# Study Questions: Nanobody Mutations Against a Barstar Family Protein

The target is a Barstar family protein from a Geminicoccaceae bacterium: MSGWPRVARLDGRQRTKAAVMRKLRRDLRLPRHFGGNLDALFDSLTTDVGGPVRVSWHVTKGAAAGLGDDLAPLRRTMEEAAAERPDLEVAIRG

The starting binder is a nanobody, numbered straight through from its first residue: QVQLVESVGGLVQPGDSLRLSCAASGPGLSEYLMAWFRQVPGKEREFVSHILSNGYAQYADSVEGRFTISRDSAKRTVYLQMNTLAPEDTAAYYCAAIDLDRYTGNDESGVDSWGQGTLVTVSS

Modelled complex:
């Protein structure tokens, strides 16, 4: 374990599921084979990414509108992952 | 900016214990991830332990079971209890503070504040 934190920040500029996944992959340094789907995200957050991990997400009205039905499953996946490990914090506002 | 000052280290014998402390001044310590790193001259600085704001602690494999990190928010102090010390634990020990809201590095460049370092020498 390297001990260095990994932090992902979603700040409203990510208005599609694909944009959210790209930001998460980049910020958390997920492997290039990361599939960009909810199962892959859960697996990465609970198994592949060494801690400590923080995901901060400011869901703006524009992002919520753009994401539409994708917003709730993305939120739920990250919150469920955080419940699996005490060194993963997910902070979602909006 | 938080300022960090480590306690004086020491020269000890194998099997001894030593407790390091790191006193913080400045804005709220409880908002930071607090960590201990160590460096042997000529080598890269390596992770020893950290403690999250929720109290969860993690350790490098080489020290797990022997070292314990703790924090006392009222005293604004982080501790590293080092038990069963061995010559390979000889290093300069550094306290570090990381503000996760500002952290963008993924390495030591993202650390907000470092202590001055304190030498722990375990005789061989």
């Amino acid at each position: 374990m390297s001990g260095w934190p990994r932090v992902a920040r979603l700040d409203g500029r990510q208005r599609t599921k694909a944009a959210v996944m790209r930001k998460l992959r980049r910020d958390l340094r997920l492997p290039r084979h990361f599939g960009g789907n909810l199962d892959a995200l859960f697996d990465s957050l609970t198994t592949d990414v060494g801690g400590p991990v923080r995901v901060s997400w400011h869901v703006t009205k524009g992002a919520a509108a753009g994401l539409g039905d994708d917003l709730a499953p993305l939120r739920r996946t990250m919150e469920e992952a955080a419940a699996e490990r005490p060194d993963l914090e997910v902070a979602i506002r909006g | 900016q938080v300022q960090l000052v480590e306690s004086v280290g020491g020269l000890v014998q194998p099997g001894d214990s030593l407790r390091l402390s790191c006193a913080a001044s400045g804005p709220g310590l409880s908002e930071y991830l607090m960590a201990w790193f160590r460096q042997v001259p000529g080598k890269e600085r390596e992770f020893v332990s950290h403690i999250l704001s929720n109290g969860y602690a993690q350790y490098a494999d080489s020290v797990e079971g022997r070292f314990t990190i703790s924090r006392d928010s009222a005293k604004r102090t982080v501790y590293l209890q080092m038990n069963t010390l061995a010559p390979e634990d000889t290093a300069a020990y550094y306290c570090a503070a990381i503000d996760l809201d500002r952290y963008t590095g993924n390495d030591e460049s993202g650390v907000d504040s470092w202590g001055q370092g304190t030498l722990v020498t375990v005789s061989s």

Every structure and every outcome below is a computed prediction; none comes from a laboratory measurement.

1. Q: The starting binder is the current lead. Would ordering its Asp101 to Ile mutation give me a better binder than I have now?

A: No, a far worse binder is predicted. Asp101 sits in CDR3, where its side chain forms a salt bridge with the target's Arg54 and its backbone hydrogen-bonds to the target's Arg9. The model settles on no reliable placement for the variant, so its new contacts are unknown. A likely reason for the drop is that Ile has no charge to offer Arg54. Asp101 stays.

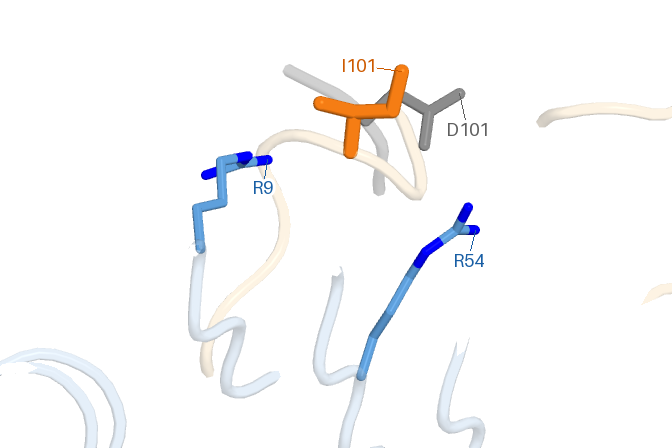
Asp101 to Ile, laid onto the earlier design's pose: old side chain gray, new one orange, the target's Arg9 and Arg54 blue. Each close-up shows one of several predicted models, with close polar atoms joined by dashes; the text counts only contacts that most of the models share.

2. Q: Would Tyr59 to Ile, Ile98 to Leu and Asn106 to His, made together, make the binder better?

A: Probably not; it is predicted to be worse. In the lead, Ile98 of CDR3 packs against the target's Trp4 and Pro5. Tyr59 in CDR2 only grazes the target's Met1, and Asn106 in CDR3 has similarly light contacts. Leu is about as greasy as Ile, so the contacts do not explain the loss, and the three mutations cannot be separated. The lead is unchanged.

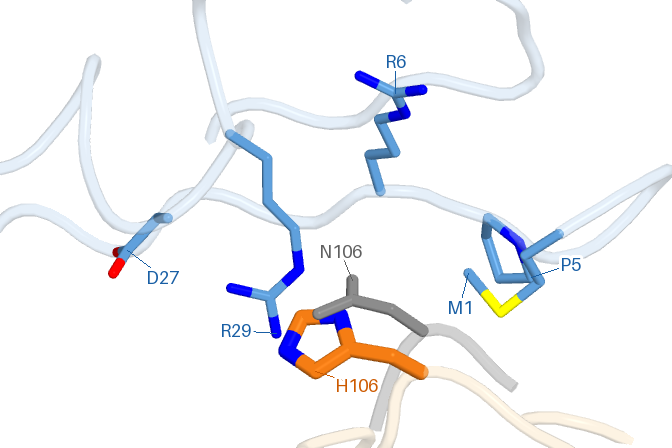
Asn106 to His, with the target's Met1, Pro5, Arg6, Asp27 and Arg29.

3. Q: Would the variant with His50 to Arg, Leu52 to Pro and Tyr103 to Leu be a stronger or a weaker candidate for binding the target?

A: Far weaker, by prediction. In CDR2, His50 packs on the target's Gly3 and Pro52, and Leu52 on its Pro52 and Asp87. In CDR3, the Tyr103 side chain hydrogen-bonds to the backbone of the target's Pro5 and packs on Pro5 and Val7. Leu cannot make that hydrogen bond, which may contribute, but all three positions change at once and none can be singled out. The lead keeps its original residues.

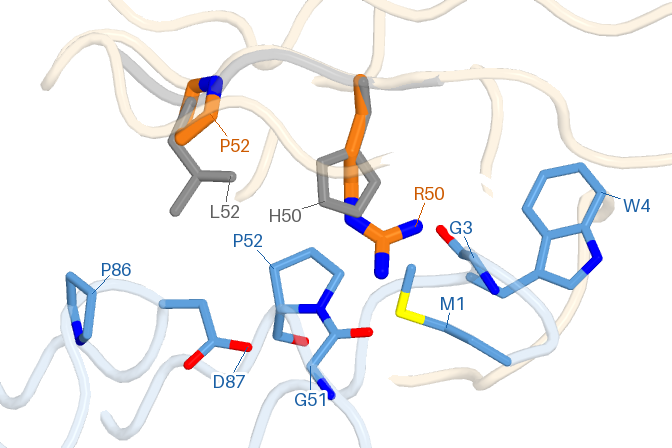
His50 to Arg and Leu52 to Pro, laid onto the earlier design's pose, with the target's Met1, Gly3, Trp4, Gly51, Pro52, Pro86 and Asp87.

4. Q: Does the variant with Tyr59 to Val and Asp107 to Met still hold onto the target as well as before?

A: No, it is predicted to hold on much less well. That is hard to read from the interface: Tyr59 in CDR2 only skims the target's Met1, and Asp107 in CDR3 only skims its Trp4. Neither looks like an anchor, and the variant's own pose is too uncertain to help. The contacts leave this result unexplained, and neither mutation is kept.

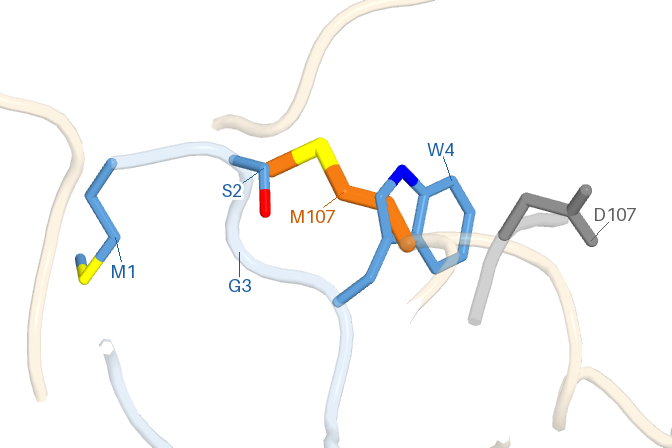
Asp107 to Met, laid onto the earlier design's pose, with the target's Met1, Ser2, Gly3 and Trp4.

5. Q: Is binding gained or reduced with Leu52 to Thr?

A: Reduced, and by a large margin, according to the prediction. Leu52 lies in CDR2 and packs on the target's Pro52 and Asp87. This mutation is made alone, so the loss belongs to it. Thr is smaller and more polar than Leu, and probably fills this greasy contact poorly. Leu52 remains in the lead.

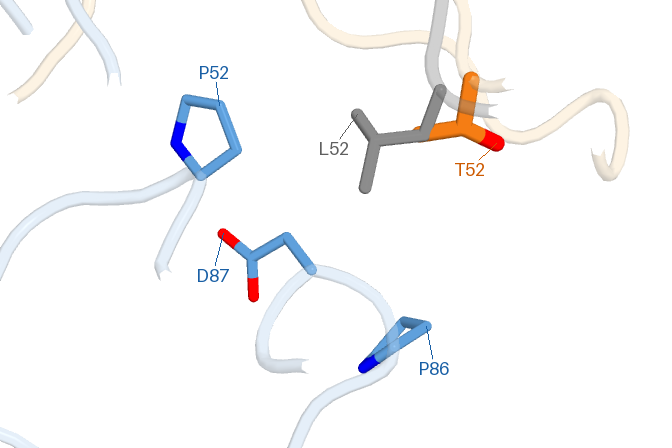
Leu52 to Thr, laid onto the earlier design's pose, with the target's Pro52, Pro86 and Asp87.

6. Q: Would ordering Tyr59 to Gly together with Tyr103 to Pro give me a better binder than I have now?

A: No, a far worse binder is expected. Tyr103 is the busier of the two: its side chain hydrogen-bonds to the backbone of the target's Pro5 and packs on Pro5 and Val7, while its backbone hydrogen-bonds to Arg9. Pro has no hydroxyl to replace the side-chain bond, a plausible part of the loss. Tyr59 touches the target only lightly, yet its share cannot be ruled out. Both Tyr residues stay.

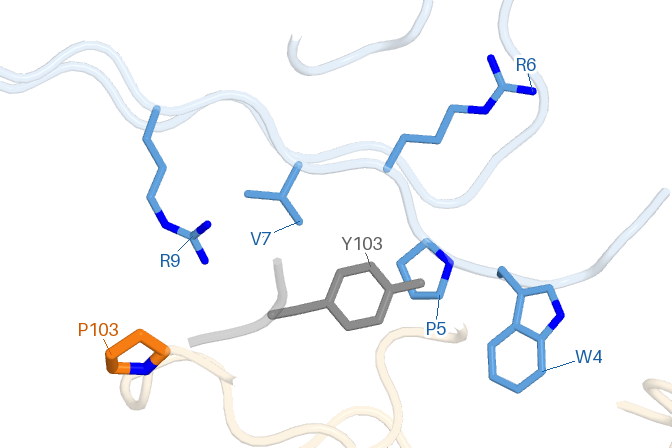
Tyr103 to Pro, laid onto the earlier design's pose, with the target's Trp4, Pro5, Arg6, Val7 and Arg9.

7. Q: Would His50 to Trp and Leu100 to Tyr make the binder better?

A: Probably, yes; the pair is predicted to be better and becomes the current lead. Trp50 in CDR2 now packs on the target's Trp4, Pro5 and Pro52. Tyr100 in CDR3 packs on Val7 and Arg54, where Leu100 had packed on Pro5 and Arg54, and its backbone still hydrogen-bonds to Arg9. The binder also shifts, so that Glu31 in CDR1 forms salt bridges with the target's Arg54 and Arg93. Some packing by Phe47 and Leu52 is lost. Larger aromatic side chains may suit this surface, but the two mutations share the credit.

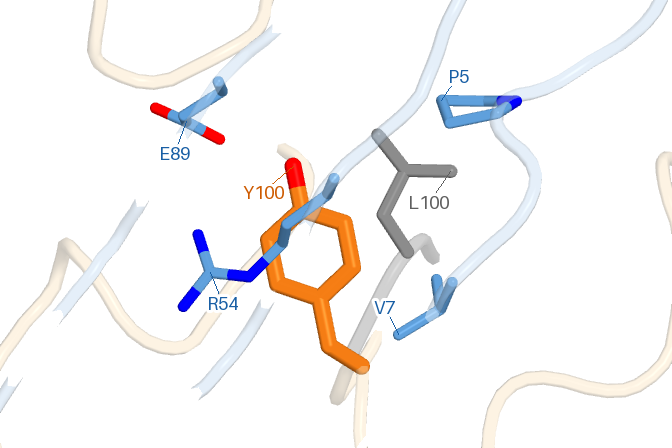
Leu100 to Tyr, with the target's Pro5, Val7, Arg54 and Glu89.

8. Q: Would the variant with Glu31 to Leu and Tyr100 to Pro be a stronger or a weaker candidate for binding the target?

A: Much weaker, it is predicted. Glu31 is the CDR1 residue now paired with the target's Arg54 and Arg93, and Tyr100 packs on Val7 and Arg54. Leu carries no charge to answer two Arg residues, which probably hurts, though the change at Tyr100 may matter as much. Both mutations are dropped.

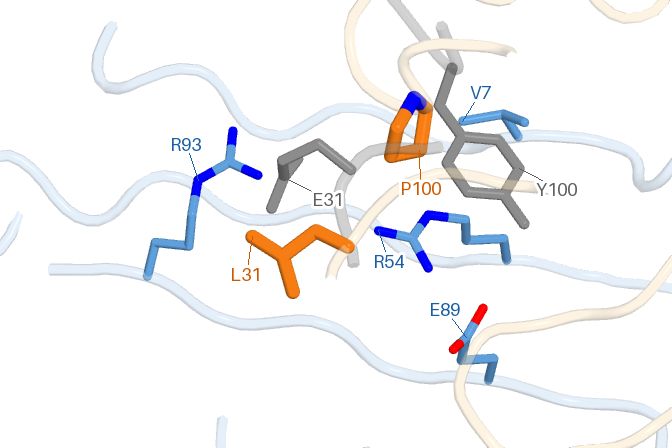
Glu31 to Leu and Tyr100 to Pro, with the target's Val7, Arg54, Glu89 and Arg93.

9. Q: Does the Asp107 to Pro variant still hold onto the target as well as before?

A: Yes, about as well, by prediction. In the current lead, Asp107 in CDR3 has no lasting contact with the target. Pro107 does pack on the target's Trp4, but this extra contact brings no clear predicted benefit, perhaps because it is small beside the rest of the interface. The lead keeps Asp107.

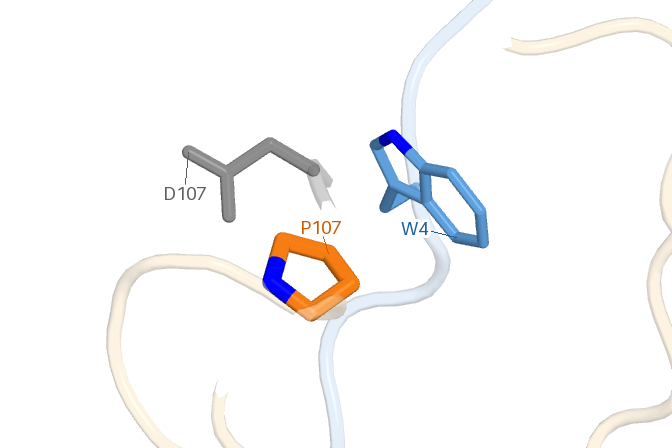
Asp107 to Pro, with the old binder laid onto the new pose, and the target's Trp4.

10. Q: Is binding gained or reduced with Tyr103 to Lys, Gly105 to Thr and Asn106 to Glu?

A: Strongly reduced, the prediction says. Tyr103 packs on the target's Trp4, Pro5 and Val7 and hydrogen-bonds to the backbone of Pro5. Gly105 hardly meets Trp4, and Asn106 has no steady contact. Lys swaps an aromatic ring for a charged chain in a greasy spot, a likely problem, but the trio was tested only as a set. None of it is carried forward.

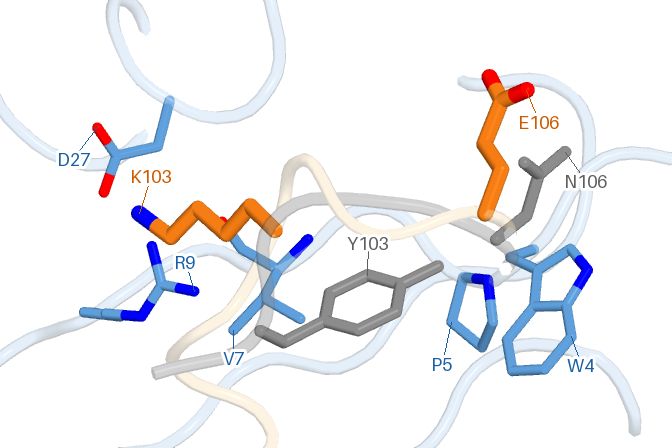
Tyr103 to Lys and Asn106 to Glu, laid onto the earlier design's pose, with the target's Trp4, Pro5, Val7, Arg9 and Asp27.

11. Q: Would ordering Asp101 to Asn give me a better binder than I have now?

A: No, an equivalent binder is predicted. In the current lead's pose, Asp101 merely brushes the target's Arg9, and Asn101 does the same. Asn is close to Asp in size but uncharged, so the charge here seems to count for little in this pose. Asp101 is retained.

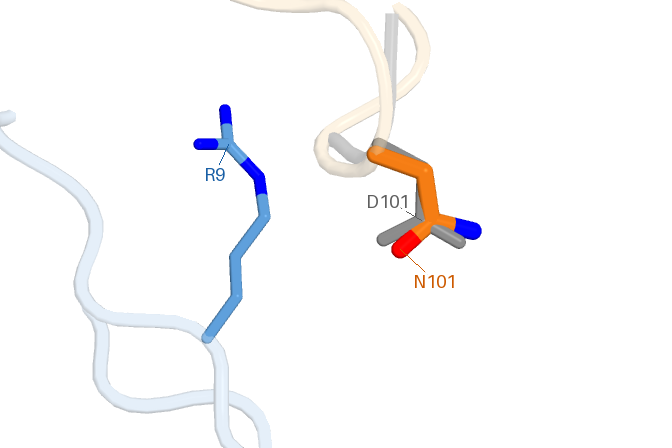
Asp101 to Asn, with the target's Arg9.

12. Q: Would Trp50 to His, Ser53 to Thr and Tyr100 to Leu make the binder better?

A: Probably not; it looks far worse in the prediction. Two of these mutations restore starting residues. Trp50 packs on the target's Trp4, Pro5 and Pro52, and Tyr100 on its Val7 and Arg54. Ser53 in CDR2 hydrogen-bonds to Glu89 through both backbone and side chain. Losing two large aromatic side chains is a reasonable explanation, although the Thr mutation may add to it. The lead keeps Trp50, Ser53 and Tyr100.

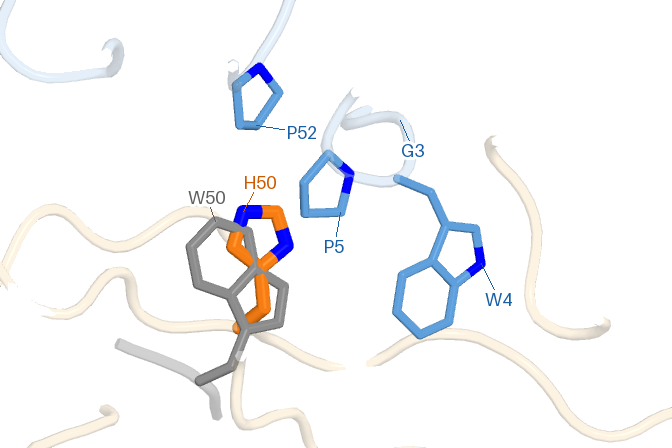
Trp50 to His, with the target's Gly3, Trp4, Pro5 and Pro52.

13. Q: Would the Leu52 to Phe variant be a stronger or a weaker candidate for binding the target?

A: Stronger, it is predicted, and it becomes the current lead. Leu52 packs on the target's Pro5 and Glu89. Phe52 spreads over Pro5, Pro52, Val53, Arg54, Asp87 and Glu89, while the side-chain hydrogen bond from Ser53 to Glu89 disappears. The mutation stands alone, so it earns the credit. The larger ring probably covers more of the surface than Leu could.

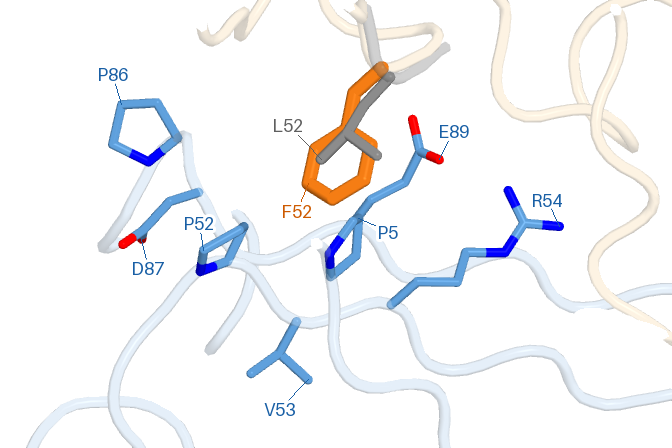
Leu52 to Phe, with the target's Pro5, Pro52, Val53, Arg54, Pro86, Asp87 and Glu89.

14. Q: Does the variant with Ser53 to Tyr, Gln58 to Val and Glu108 to Ile still hold onto the target as well as before?

A: Yes, and even better, by prediction; all three mutations join the current lead. The direct contacts hardly change. Tyr53 keeps the backbone hydrogen bond to the target's Glu89, Val58 in CDR2 still just grazes Gly3 and Pro52, and residue 108 in CDR3 has no steady contact either way. Nearby, Asn54 starts to pack on Glu89, while Tyr103 stops packing on Trp4. These small exchanges do not clearly explain the gain, and no single mutation can claim it.

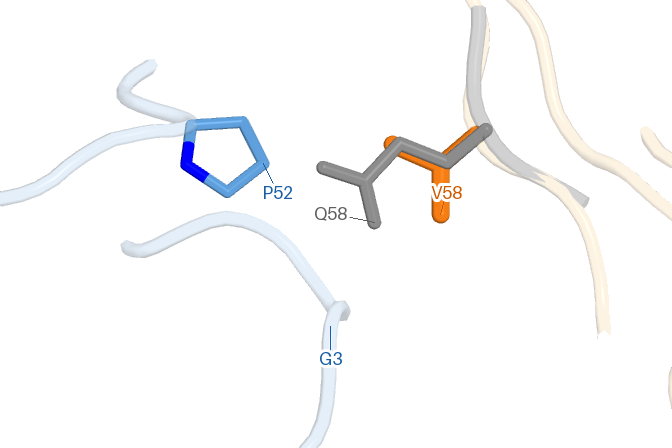
Gln58 to Val, with the target's Gly3 and Pro52.

15. Q: Is binding gained or reduced with Tyr56 to Phe, Val58 to Arg and Gly105 to Glu?

A: Neither; it is predicted to be about unchanged. Phe56 in CDR2 keeps its packing on the target's Pro86 and Asp87 but loses Pro52, which Arg58 now packs on. Glu105 in CDR3 gains a salt bridge with Arg29. Gains and losses may roughly cancel, though the set cannot show each one's effect. The lead stays as it was.

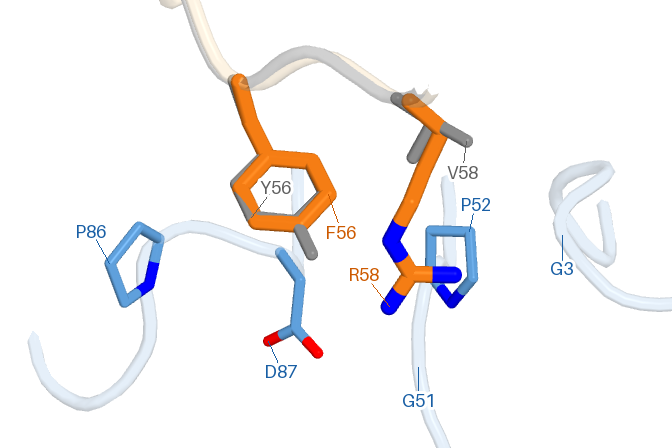
Tyr56 to Phe and Val58 to Arg, with the target's Gly3, Gly51, Pro52, Pro86 and Asp87.

16. Q: Would ordering Phe52 to Lys with Tyr100 to His give me a better binder than I have now?

A: No, a far worse binder is predicted. Phe52 packs across six target residues, from Pro5 to Glu89, and Tyr100 packs on Val7 and Arg54. Lys gives up the aromatic ring for a positive charge, which probably suits the greasy part of this patch badly. His is also smaller than Tyr, so the blame may be shared. Phe52 and Tyr100 stay.

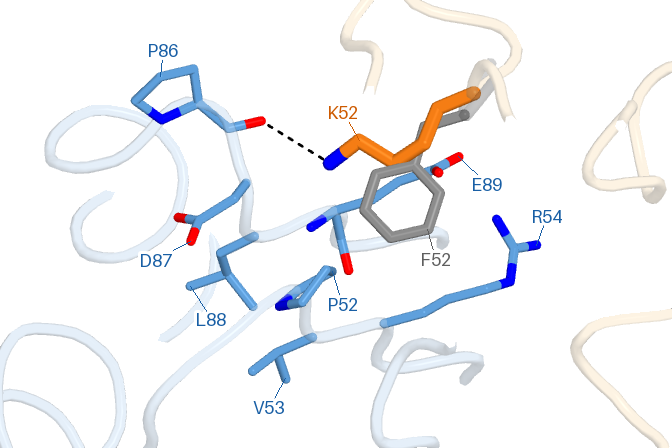
Phe52 to Lys, with the target's Pro52, Val53, Arg54, Pro86, Asp87, Leu88 and Glu89.

17. Q: Would Leu33 to Lys, Tyr53 to Asp and Gly105 to Tyr make the binder better?

A: Probably not; it looks far worse by prediction. Leu33 in CDR1 packs on the target's Trp4 and Pro5, a greasy setting where a charged Lys is likely a poor substitute. Tyr53 meets Glu89 through its backbone, and Gly105 barely reaches Trp4. The three mutations are not separated, and none is adopted.

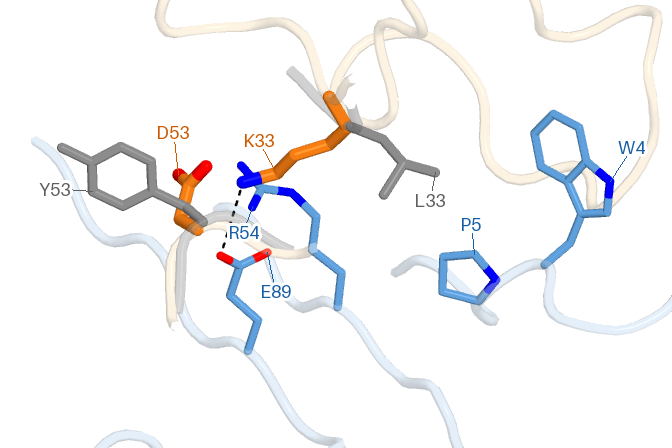
Leu33 to Lys and Tyr53 to Asp, with the target's Trp4, Pro5, Arg54 and Glu89.

The best design overall is the lead from question 14, predicted to be far better than the starting binder. It carries Trp50, Phe52, Tyr53, Val58, Tyr100 and Ile108: QVQLVESVGGLVQPGDSLRLSCAASGPGLSEYLMAWFRQVPGKEREFVSWIFYNGYAVYADSVEGRFTISRDSAKRTVYLQMNTLAPEDTAAYYCAAIDYDRYTGNDISGVDSWGQGTLVTVSS

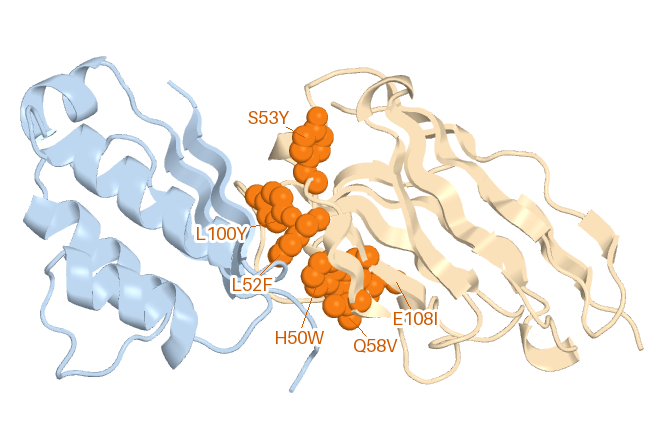
The whole final complex, target pale blue and binder pale orange, with the side chains that differ from the start as orange spheres.

What does this target want from a binder? The predictions favor large, mostly aromatic side chains over its greasy patch of Trp4, Pro5, Val7 and Pro52. Position 52 gives the clearest lesson: tested alone, Phe beats Leu and Thr fails badly. Trp50 and Tyr100 are favored as a pair, and Leu33 and Tyr103 look worth keeping, though their replacements were tried only in groups.

The target's Arg54 and Arg93 favor an acidic partner, a role Glu31 fills in the final design. Asp101 depends on context: Ile is predicted to be far worse in the starting pose, while Asn is equivalent after the binder shifts. Near Glu89, Tyr53 belongs to a favored set, and Asp53 to a failed one.

The predictions advise against small or polar residues at 52, and against Lys at 33, 52 or 103, with doubt wherever mutations came together. Position 59 also calls for caution: every set that changes its Tyr does worse, for reasons the contacts do not show. Position 107 accepts Pro without gain, and the sets tried at 56, 58 and 105 leave their individual effects open.